Nanobody design against holo-[acyl-carrier-protein] synthase

The target is holo-[acyl-carrier-protein] synthase from the Bacillus cereus group: MILGIGFDLVEIERVSRIYKRSPRILQTFLTNKEKVYFDQIMNEHRKFEWLSGRFSAKEAAIKAISSGLGILIKFTDIEILYDELGRPTICLTDEIQSKLLFRVNWNLSITHTKTTAGAFVIIEKIL

The starting nanobody, numbered sequentially along the chain, is: QVQLVESGGGLVQPGRSLRLSCAASGYTLSDFRQAWYRQAPGKQRELVASISQLDIATYADSVKGRFTISRDNGKNTVYLQMNSLKPEDTAVYYCNVSNSRYWGQGTQVTVSS

Structure prediction before any mutation:
């Protein structure tokens, strides 16, 4: 059963300008593990492509859970790292996970063009 | 705990301006996306404008260039500046946090000659 759907698009240049104006924004946006990964990206375009993908993915995730379950979660309540196959996967913090009355399955896809990052999230109930 | 209170609506003539306010309580404004929706009689509620946690704003095509969403995190308040108002902007305007179940009561905007 699909519980929620979220979709988001963002211009990579806008994310780049925001970061360059105030790099501290990452403290409200990324978890510590995500910041470590971001700092290791050397190519500037790939750096902001990645950051924009995470922004759109977290926005899509927040939209999906807020509309589907009525739960407010922050960017830092969501961690998007890679599984063993190199696929981006969504994890909630233990605190937020404990507020859910049942388990959910997160389905995430991230894509981009040279100028735009986008993400799509579907939340399914696990019976 | 979460409350949203819209204000600033009214009756105005076409071409005039209004500024709507949404006072938020029960959460920190800077942590979440904020949005304005509107609902005209007999129509579905539609997204008008949103502003992300990174201050990235988006607008419906029908309001681009006329409306501006903004926020004041110190006052925990979201604004919608509505310029060059048209009769088709007549609706109840609602604010919402993160596309959640939390809505304000709405404020009526009527644009009529």
């Amino acid at each position: 059963m699909i519980l929620g759907i979220g979709f988001d698009l963002v211009e990579i240049e806008r994310v780049s300008r925001i970061y360059k104006r105030s790099p501290r924004i990452l403290q409200t946006f990324l978890t510590n593990k995500e910041k470590v990964y971001f700092d290791q990206i050397m190519n500037e375009h790939r750096k902001f492509e990645w950051l924009s993908g995470r922004f759109s993915a977290k926005e899509a995730a927040i939209k999906a859970i807020s509309s589907g379950l009525g739960i407010l979660i922050k960017f830092t309540d969501i961690e998007i790292l890679y599984d063993e196959l190199g696929r981006p996967t969504i994890c909630l913090t233990d605190e937020i996970q404990s507020k859910l009355l049942f388990r959910v399955n997160w389905n995430l896809s991230i894509t981009h063009t040279k100028t735009t990052a986008g993400a799509f999230v579907i939340i399914e109930k696990i019976l | 705990q979460v409350q949203l209170v819209e204000s600033g609506g009214g009756l105005v003539q076409p071409g005039r301006s209004l500024r709507l306010s949404c006072a938020a309580s029960g959460y920190t404004l800077s942590d979440f996306r904020q949005a304005w929706y509107r609902q005209a009689p007999g129509k579905q509620r539609e997204l008008v404008a949103s502003i992300s946690q990174l201050d990235i704003a988006t607008y419906a095509d029908s309001v681009k260039g006329r409306f501006t969403i903004s926020r004041d995190n110190g006052k925990n308040t979201v604004y919608l500046q509505m310029n060059s108002l048209k009769p088709e902007d007549t609706a109840v305007y609602y604010c919402n946090v993160s596309n959640s179940r939390y809505w304000g009561q709405g404020t009526q905007v009527t644009v009529s000659s």

All structures and binding effects described here are computed, not measured.

The first candidate carries Val97Ser in the nanobody's CDR3, where valine rests against target Leu72. Computed binding goes down sharply, and the starting design remains the incumbent. The model cannot place this candidate reliably. A small polar serine is probably a poor substitute for a nonpolar side chain next to leucine.

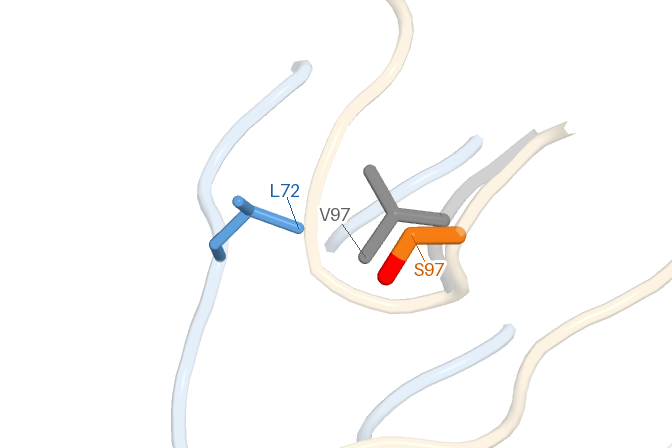
Val97Ser laid onto the earlier design's pose near target Leu72, with the old side chain gray, the new one orange and target residues blue. These views use one predicted model apiece and draw its polar contacts as dashes; only those that persist from model to model count as bonds in the text.

Ser98Arg/Asn99Leu changes a CDR3 serine whose backbone hydrogen-bonds to target Ser66, and an asparagine that grazes target Lys63, Ser66 and Ser67. The pair is strongly disfavored by the calculation and dropped. No dependable pose emerges. Arginine might be repelled by Lys63, but neither substitution can be blamed individually.

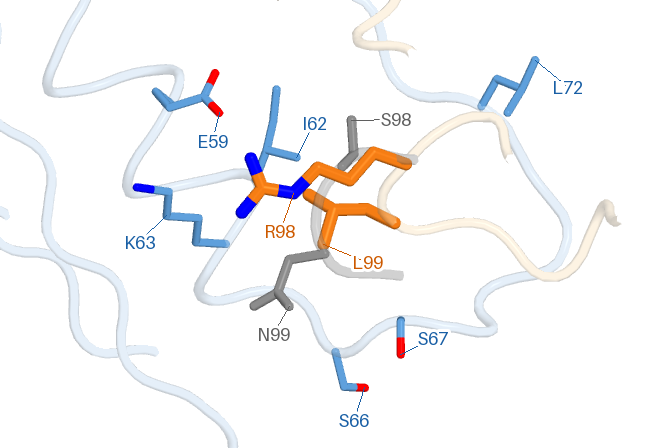
Ser98Arg/Asn99Leu with target Glu59, Ile62, Lys63, Ser66, Ser67 and Leu72.

Phe32Tyr adds a hydroxyl to the CDR1 ring lying against target Leu72, Ile73 and Lys74. It is predicted to be neutral, so the incumbent stays. Tyrosine keeps those contacts, and binder Asp31 gains a salt bridge to Lys74. This loop appears to accept either ring.

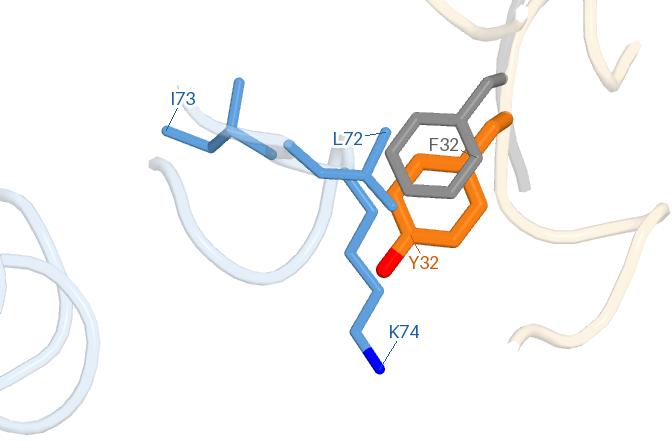
Phe32Tyr beside target Leu72, Ile73 and Lys74.

Arg33Lys alters a CDR1 residue that forms salt bridges with target Asp8 and Glu59, close to the like-charged Lys63. Computed binding is essentially unchanged, and arginine is retained. Lysine still pairs with Glu59 near Lys63 but loses Asp8, while the backbone of binder Ala57 gains a hydrogen bond to target Arg14. The Asp8 bridge seems dispensable.

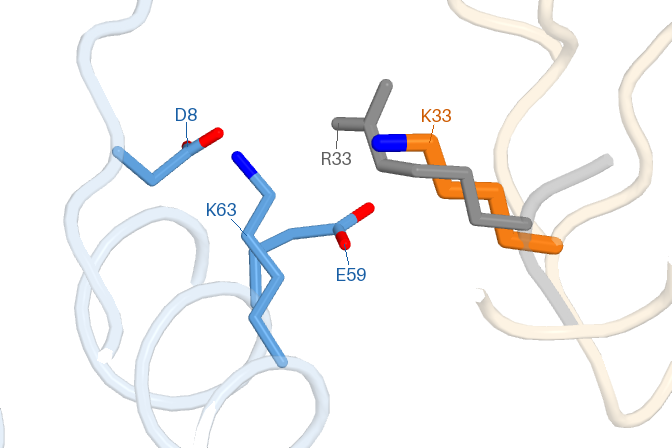
Arg33Lys with target Asp8, Glu59 and Lys63.

Asp31Tyr replaces the CDR1 aspartate touching target Lys74. This candidate is a poorer predicted binder and is set aside. Its placement is uncertain, though a small acid plausibly suits the neighboring lysine better than a bulky, uncharged ring does.

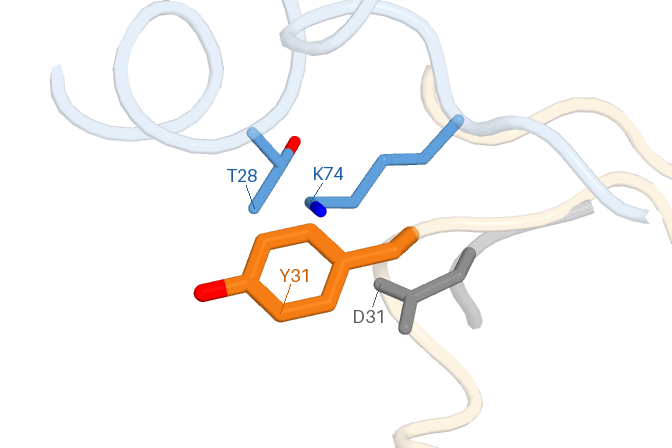
Asp31Tyr near target Thr28 and Lys74.

Phe32Leu puts an aliphatic side chain where the ring meets target Leu72, Ile73 and Lys74. It is predicted to impair binding severely, and phenylalanine stays. The complex is no longer modelled with confidence. Since tyrosine is tolerated, the site probably needs a broad, flat ring as well as hydrophobicity.

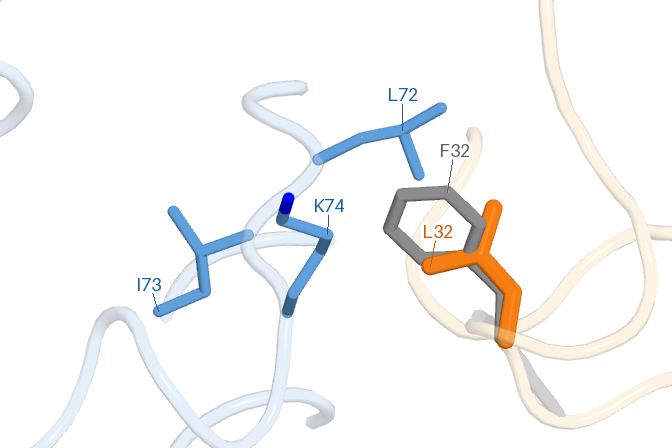
Phe32Leu laid onto the earlier design's pose, with target Leu72, Ile73 and Lys74.

Leu54Phe/Ala57Phe enlarges two CDR2 residues: the leucine sits against target Ile18, Ile25 and Phe55, and the alanine only brushes target Arg14. The calculation shows no real preference, leaving the incumbent in place. Phe54 keeps Ile25 and Phe55 and exchanges Ile18 for Phe29 and Phe75, while Phe57 finds no lasting partner. The hydrophobic patch apparently has room for a ring.

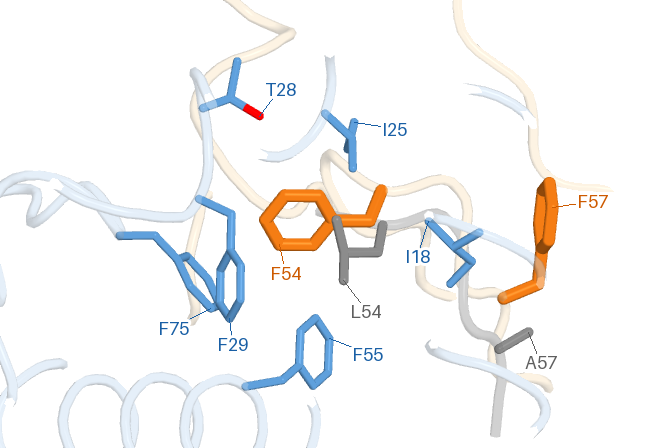
Leu54Phe/Ala57Phe with target Ile18, Ile25, Thr28, Phe29, Phe55 and Phe75.

Gln53Leu/Ser98His combines a change at the CDR2 glutamine touching target Phe75 with one at the serine whose backbone bonds to target Ser66. Computed binding goes down, and neither substitution is kept. Without a trustworthy pose, the contacts cannot show which is responsible.

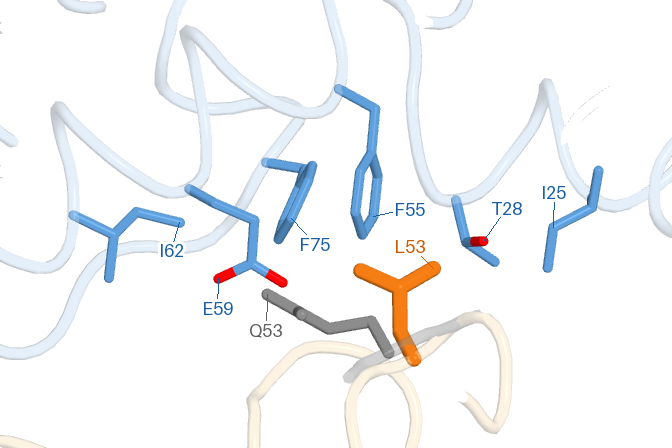
Gln53Leu among target Ile25, Thr28, Phe55, Glu59, Ile62 and Phe75.

Leu54Ile shifts the branch point of the side chain contacting target Ile18, Ile25 and Phe55. The predicted effect is neutral, and the incumbent holds. Isoleucine meets the same residues, consistent with its similar size and hydrophobicity. Elsewhere, binder Arg101 and Tyr102 lose touch with target Gly70 and Leu72, respectively.

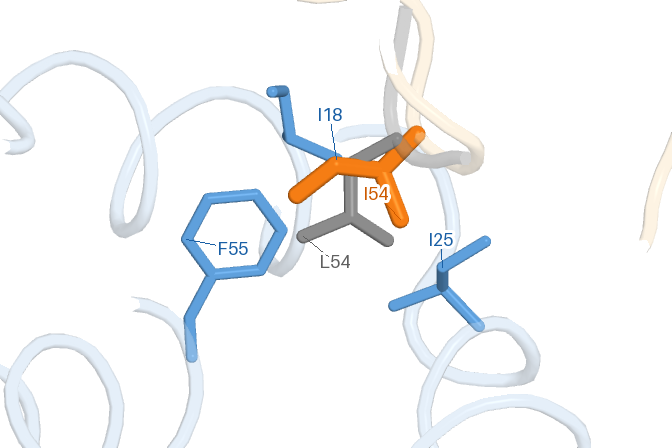
Leu54Ile against target Ile18, Ile25 and Phe55.

Ser98Gln lengthens the residue whose backbone bonds to target Ser66. Computed binding stays level, so serine remains. Glutamine preserves that bond, reaches target Ile62 and hydrogen-bonds to the backbone of target Ile73, while binder Arg101 leaves target Gly70. Added contacts evidently need not improve the prediction.

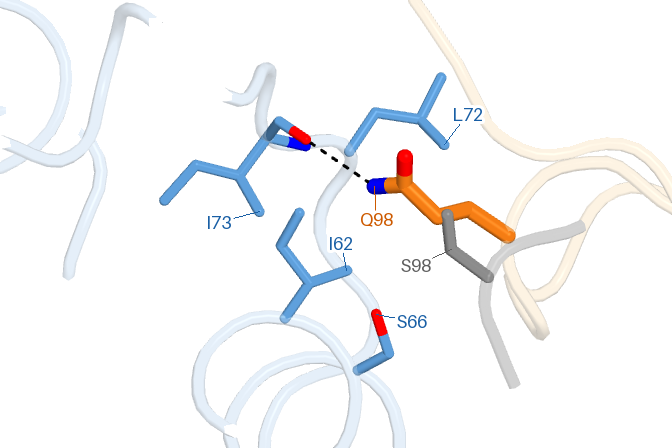
Ser98Gln with target Ile62, Ser66, Leu72 and Ile73.

Phe32Val places a short, branched side chain at the contact with target Leu72, Ile73 and Lys74. The result is a far poorer predicted binder and is discarded. No clear binding arrangement is found. Like leucine, valine probably cannot cover the surface that an aromatic ring does.

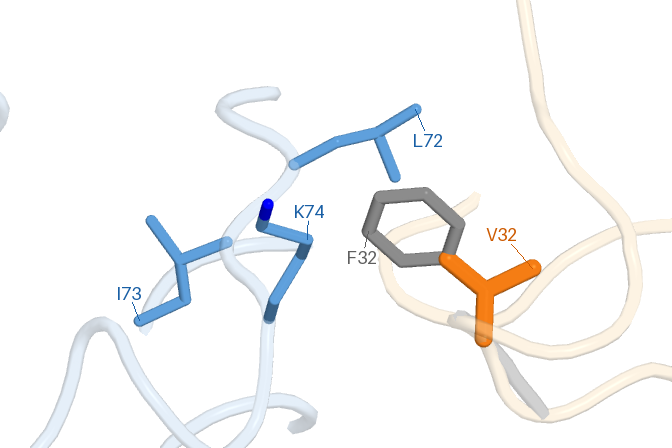
Phe32Val laid onto the earlier design's pose, with target Leu72, Ile73 and Lys74.

Tyr102Leu changes the end of CDR3, where tyrosine leans on target Leu72. It is predicted to improve binding, and this candidate becomes the incumbent. Leu102 itself has no persistent target contact. However, binder Arg33 now packs against target Glu59, binder Asn99 against target Lys63, and binder Arg101 moves from target Gly70 to Leu69. The benefit may be indirect, with the smaller residue letting CDR3 settle differently.

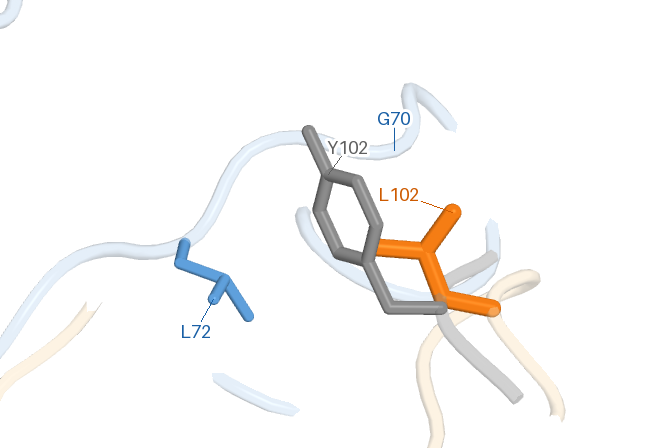
Tyr102Leu near target Gly70 and Leu72.

Leu54Ser, made on this new incumbent, puts a small polar group where leucine meets target Ile18, Ile25 and Phe55. Computed binding goes down steeply, and leucine is kept. The pose becomes unreliable. Given the tolerance for isoleucine and phenylalanine, the likely cause is the loss of nonpolar bulk.

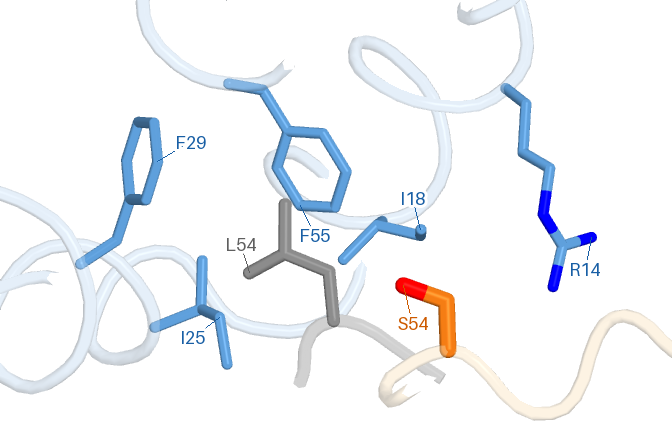
Leu54Ser with target Arg14, Ile18, Ile25, Phe29 and Phe55.

Phe32Tyr returns, now alongside Leu102, at the ring facing target Leu72, Ile73 and Lys74. It is predicted to be neutral and is not adopted. The ring's contacts persist, binder Gln53 gains a hydrogen bond to target Glu59, and binder Arg101 loses target Leu69. Again the hydroxyl seems to matter little.

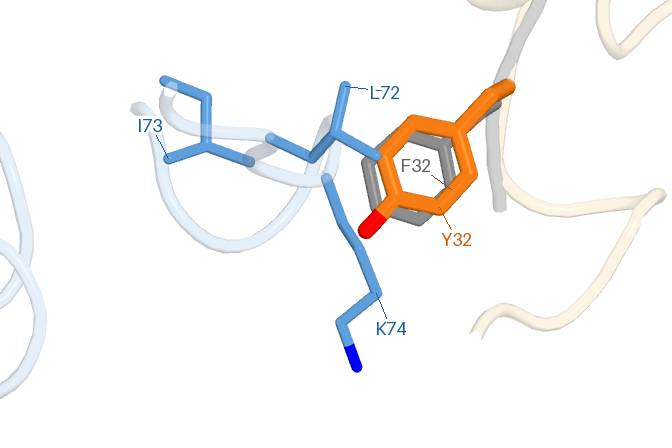
Phe32Tyr in the Leu102 background, beside target Leu72, Ile73 and Lys74.

Gln53Pro replaces the CDR2 glutamine next to target Phe75. The substitution is predicted to be deleterious, so the incumbent stands. Proline still touches Phe75, but binder Tyr27 loses target Leu72, binder Arg33 its bridge to target Asp8, and binder Arg101 target Leu69. These scattered losses suggest that proline's constrained backbone changes how the nanobody sits.

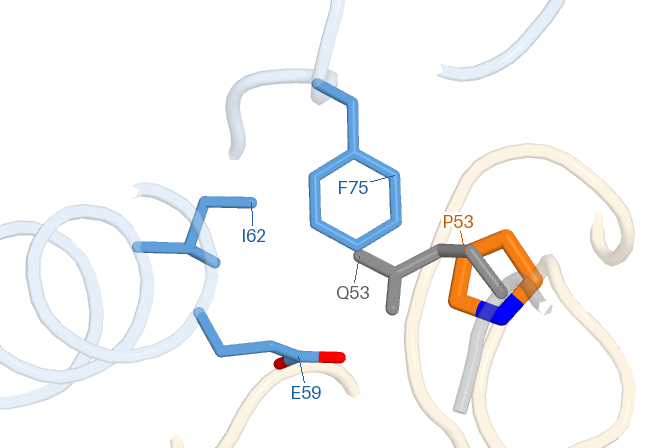
Gln53Pro with target Glu59, Ile62 and Phe75.

Leu54Ile/Asn99Tyr alters the leucine on target Ile18, Ile25 and Phe55 together with the asparagine on target Lys63. The pair is favored by the calculation, and both substitutions pass into a new incumbent. Ile54 contacts Ile25, Phe29 and Phe55. Tyr99 hydrogen-bonds to target Glu59 and lies against Glu59, Ile62 and Lys63. Binder Arg33 gives up its Asp8 bridge and its packing against Glu59, but also moves clear of Lys63. Tyrosine's ring and hydroxyl plausibly suit this mixed surface, and Leu54Ile alone was neutral earlier. However, that was in another background and Asn99Tyr is untested alone, so the credit stays with the pair.

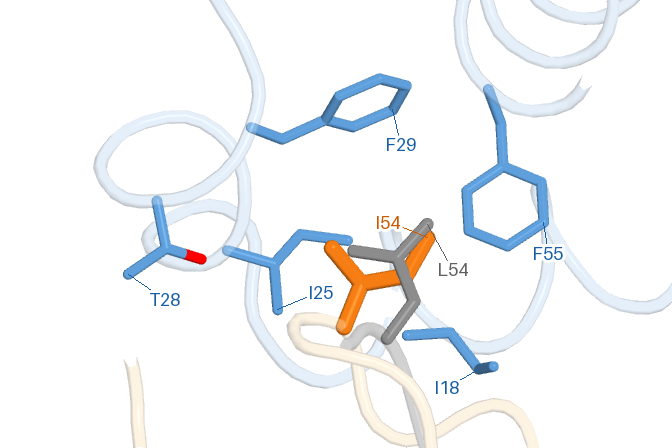
Leu54Ile with target Ile18, Ile25, Thr28, Phe29 and Phe55.

Ile56Leu reshapes the CDR2 side chain touching target Ile18 and Phe55. Computed binding goes up, and the candidate takes over as incumbent. Leucine keeps those contacts and adds target Arg14, while binder Ile54 regains Ile18. Branching farther from the backbone may let the two binder side chains share the patch more snugly.

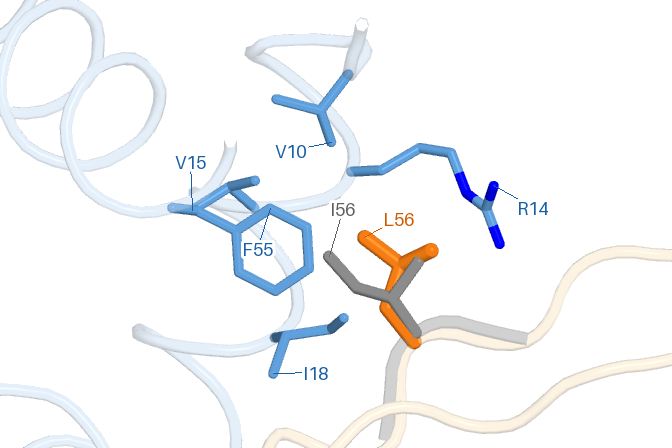
Ile56Leu with target Val10, Arg14, Val15, Ile18 and Phe55.

This design, Leu54Ile/Ile56Leu/Asn99Tyr/Tyr102Leu, is the best overall. It is a far better predicted binder than the start, and its interface is modelled with confidence.

Its sequence is: QVQLVESGGGLVQPGRSLRLSCAASGYTLSDFRQAWYRQAPGKQRELVASISQIDLATYADSVKGRFTISRDNGKNTVYLQMNSLKPEDTAVYYCNVSYSRLWGQGTQVTVSS

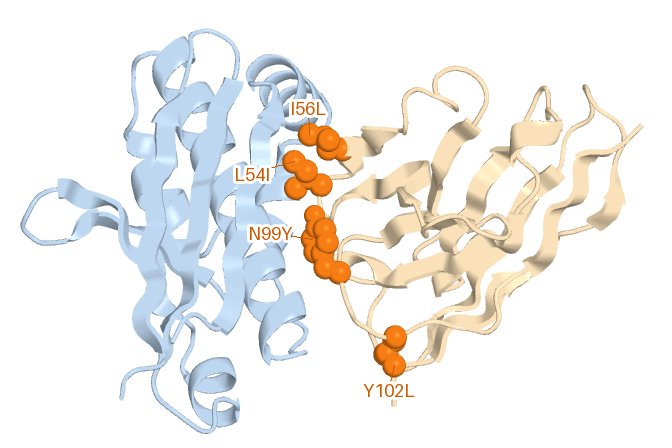
The final complex, with the target pale blue, the binder pale orange and the side chains that differ from the start as orange spheres.

Against this target, the predictions favor nonpolar CDR2 side chains on the helical patch formed by target Ile18, Ile25, Phe29 and Phe55. Binder position 54 accepts leucine, isoleucine or, in the one pair tried, phenylalanine, and leucine is preferred to isoleucine at 56. The target loop from Leu72 to Lys74 calls for an aromatic ring at binder position 32, with Asp31 beside it.

Target Glu59 is met by a positive side chain at binder position 33, where arginine and lysine fare alike, and by Tyr99, introduced together with Ile54. Binder Ser98 supplies a backbone hydrogen bond to target Ser66, and glutamine can do the same. Leucine is favored over tyrosine at 102 despite making no stable contact.

The calculations argue against serine at binder positions 54 or 97, leucine or valine at 32, tyrosine at 31 and proline at 53. Ser98Arg/Asn99Leu and Gln53Leu/Ser98His are also disfavored, though only as pairs.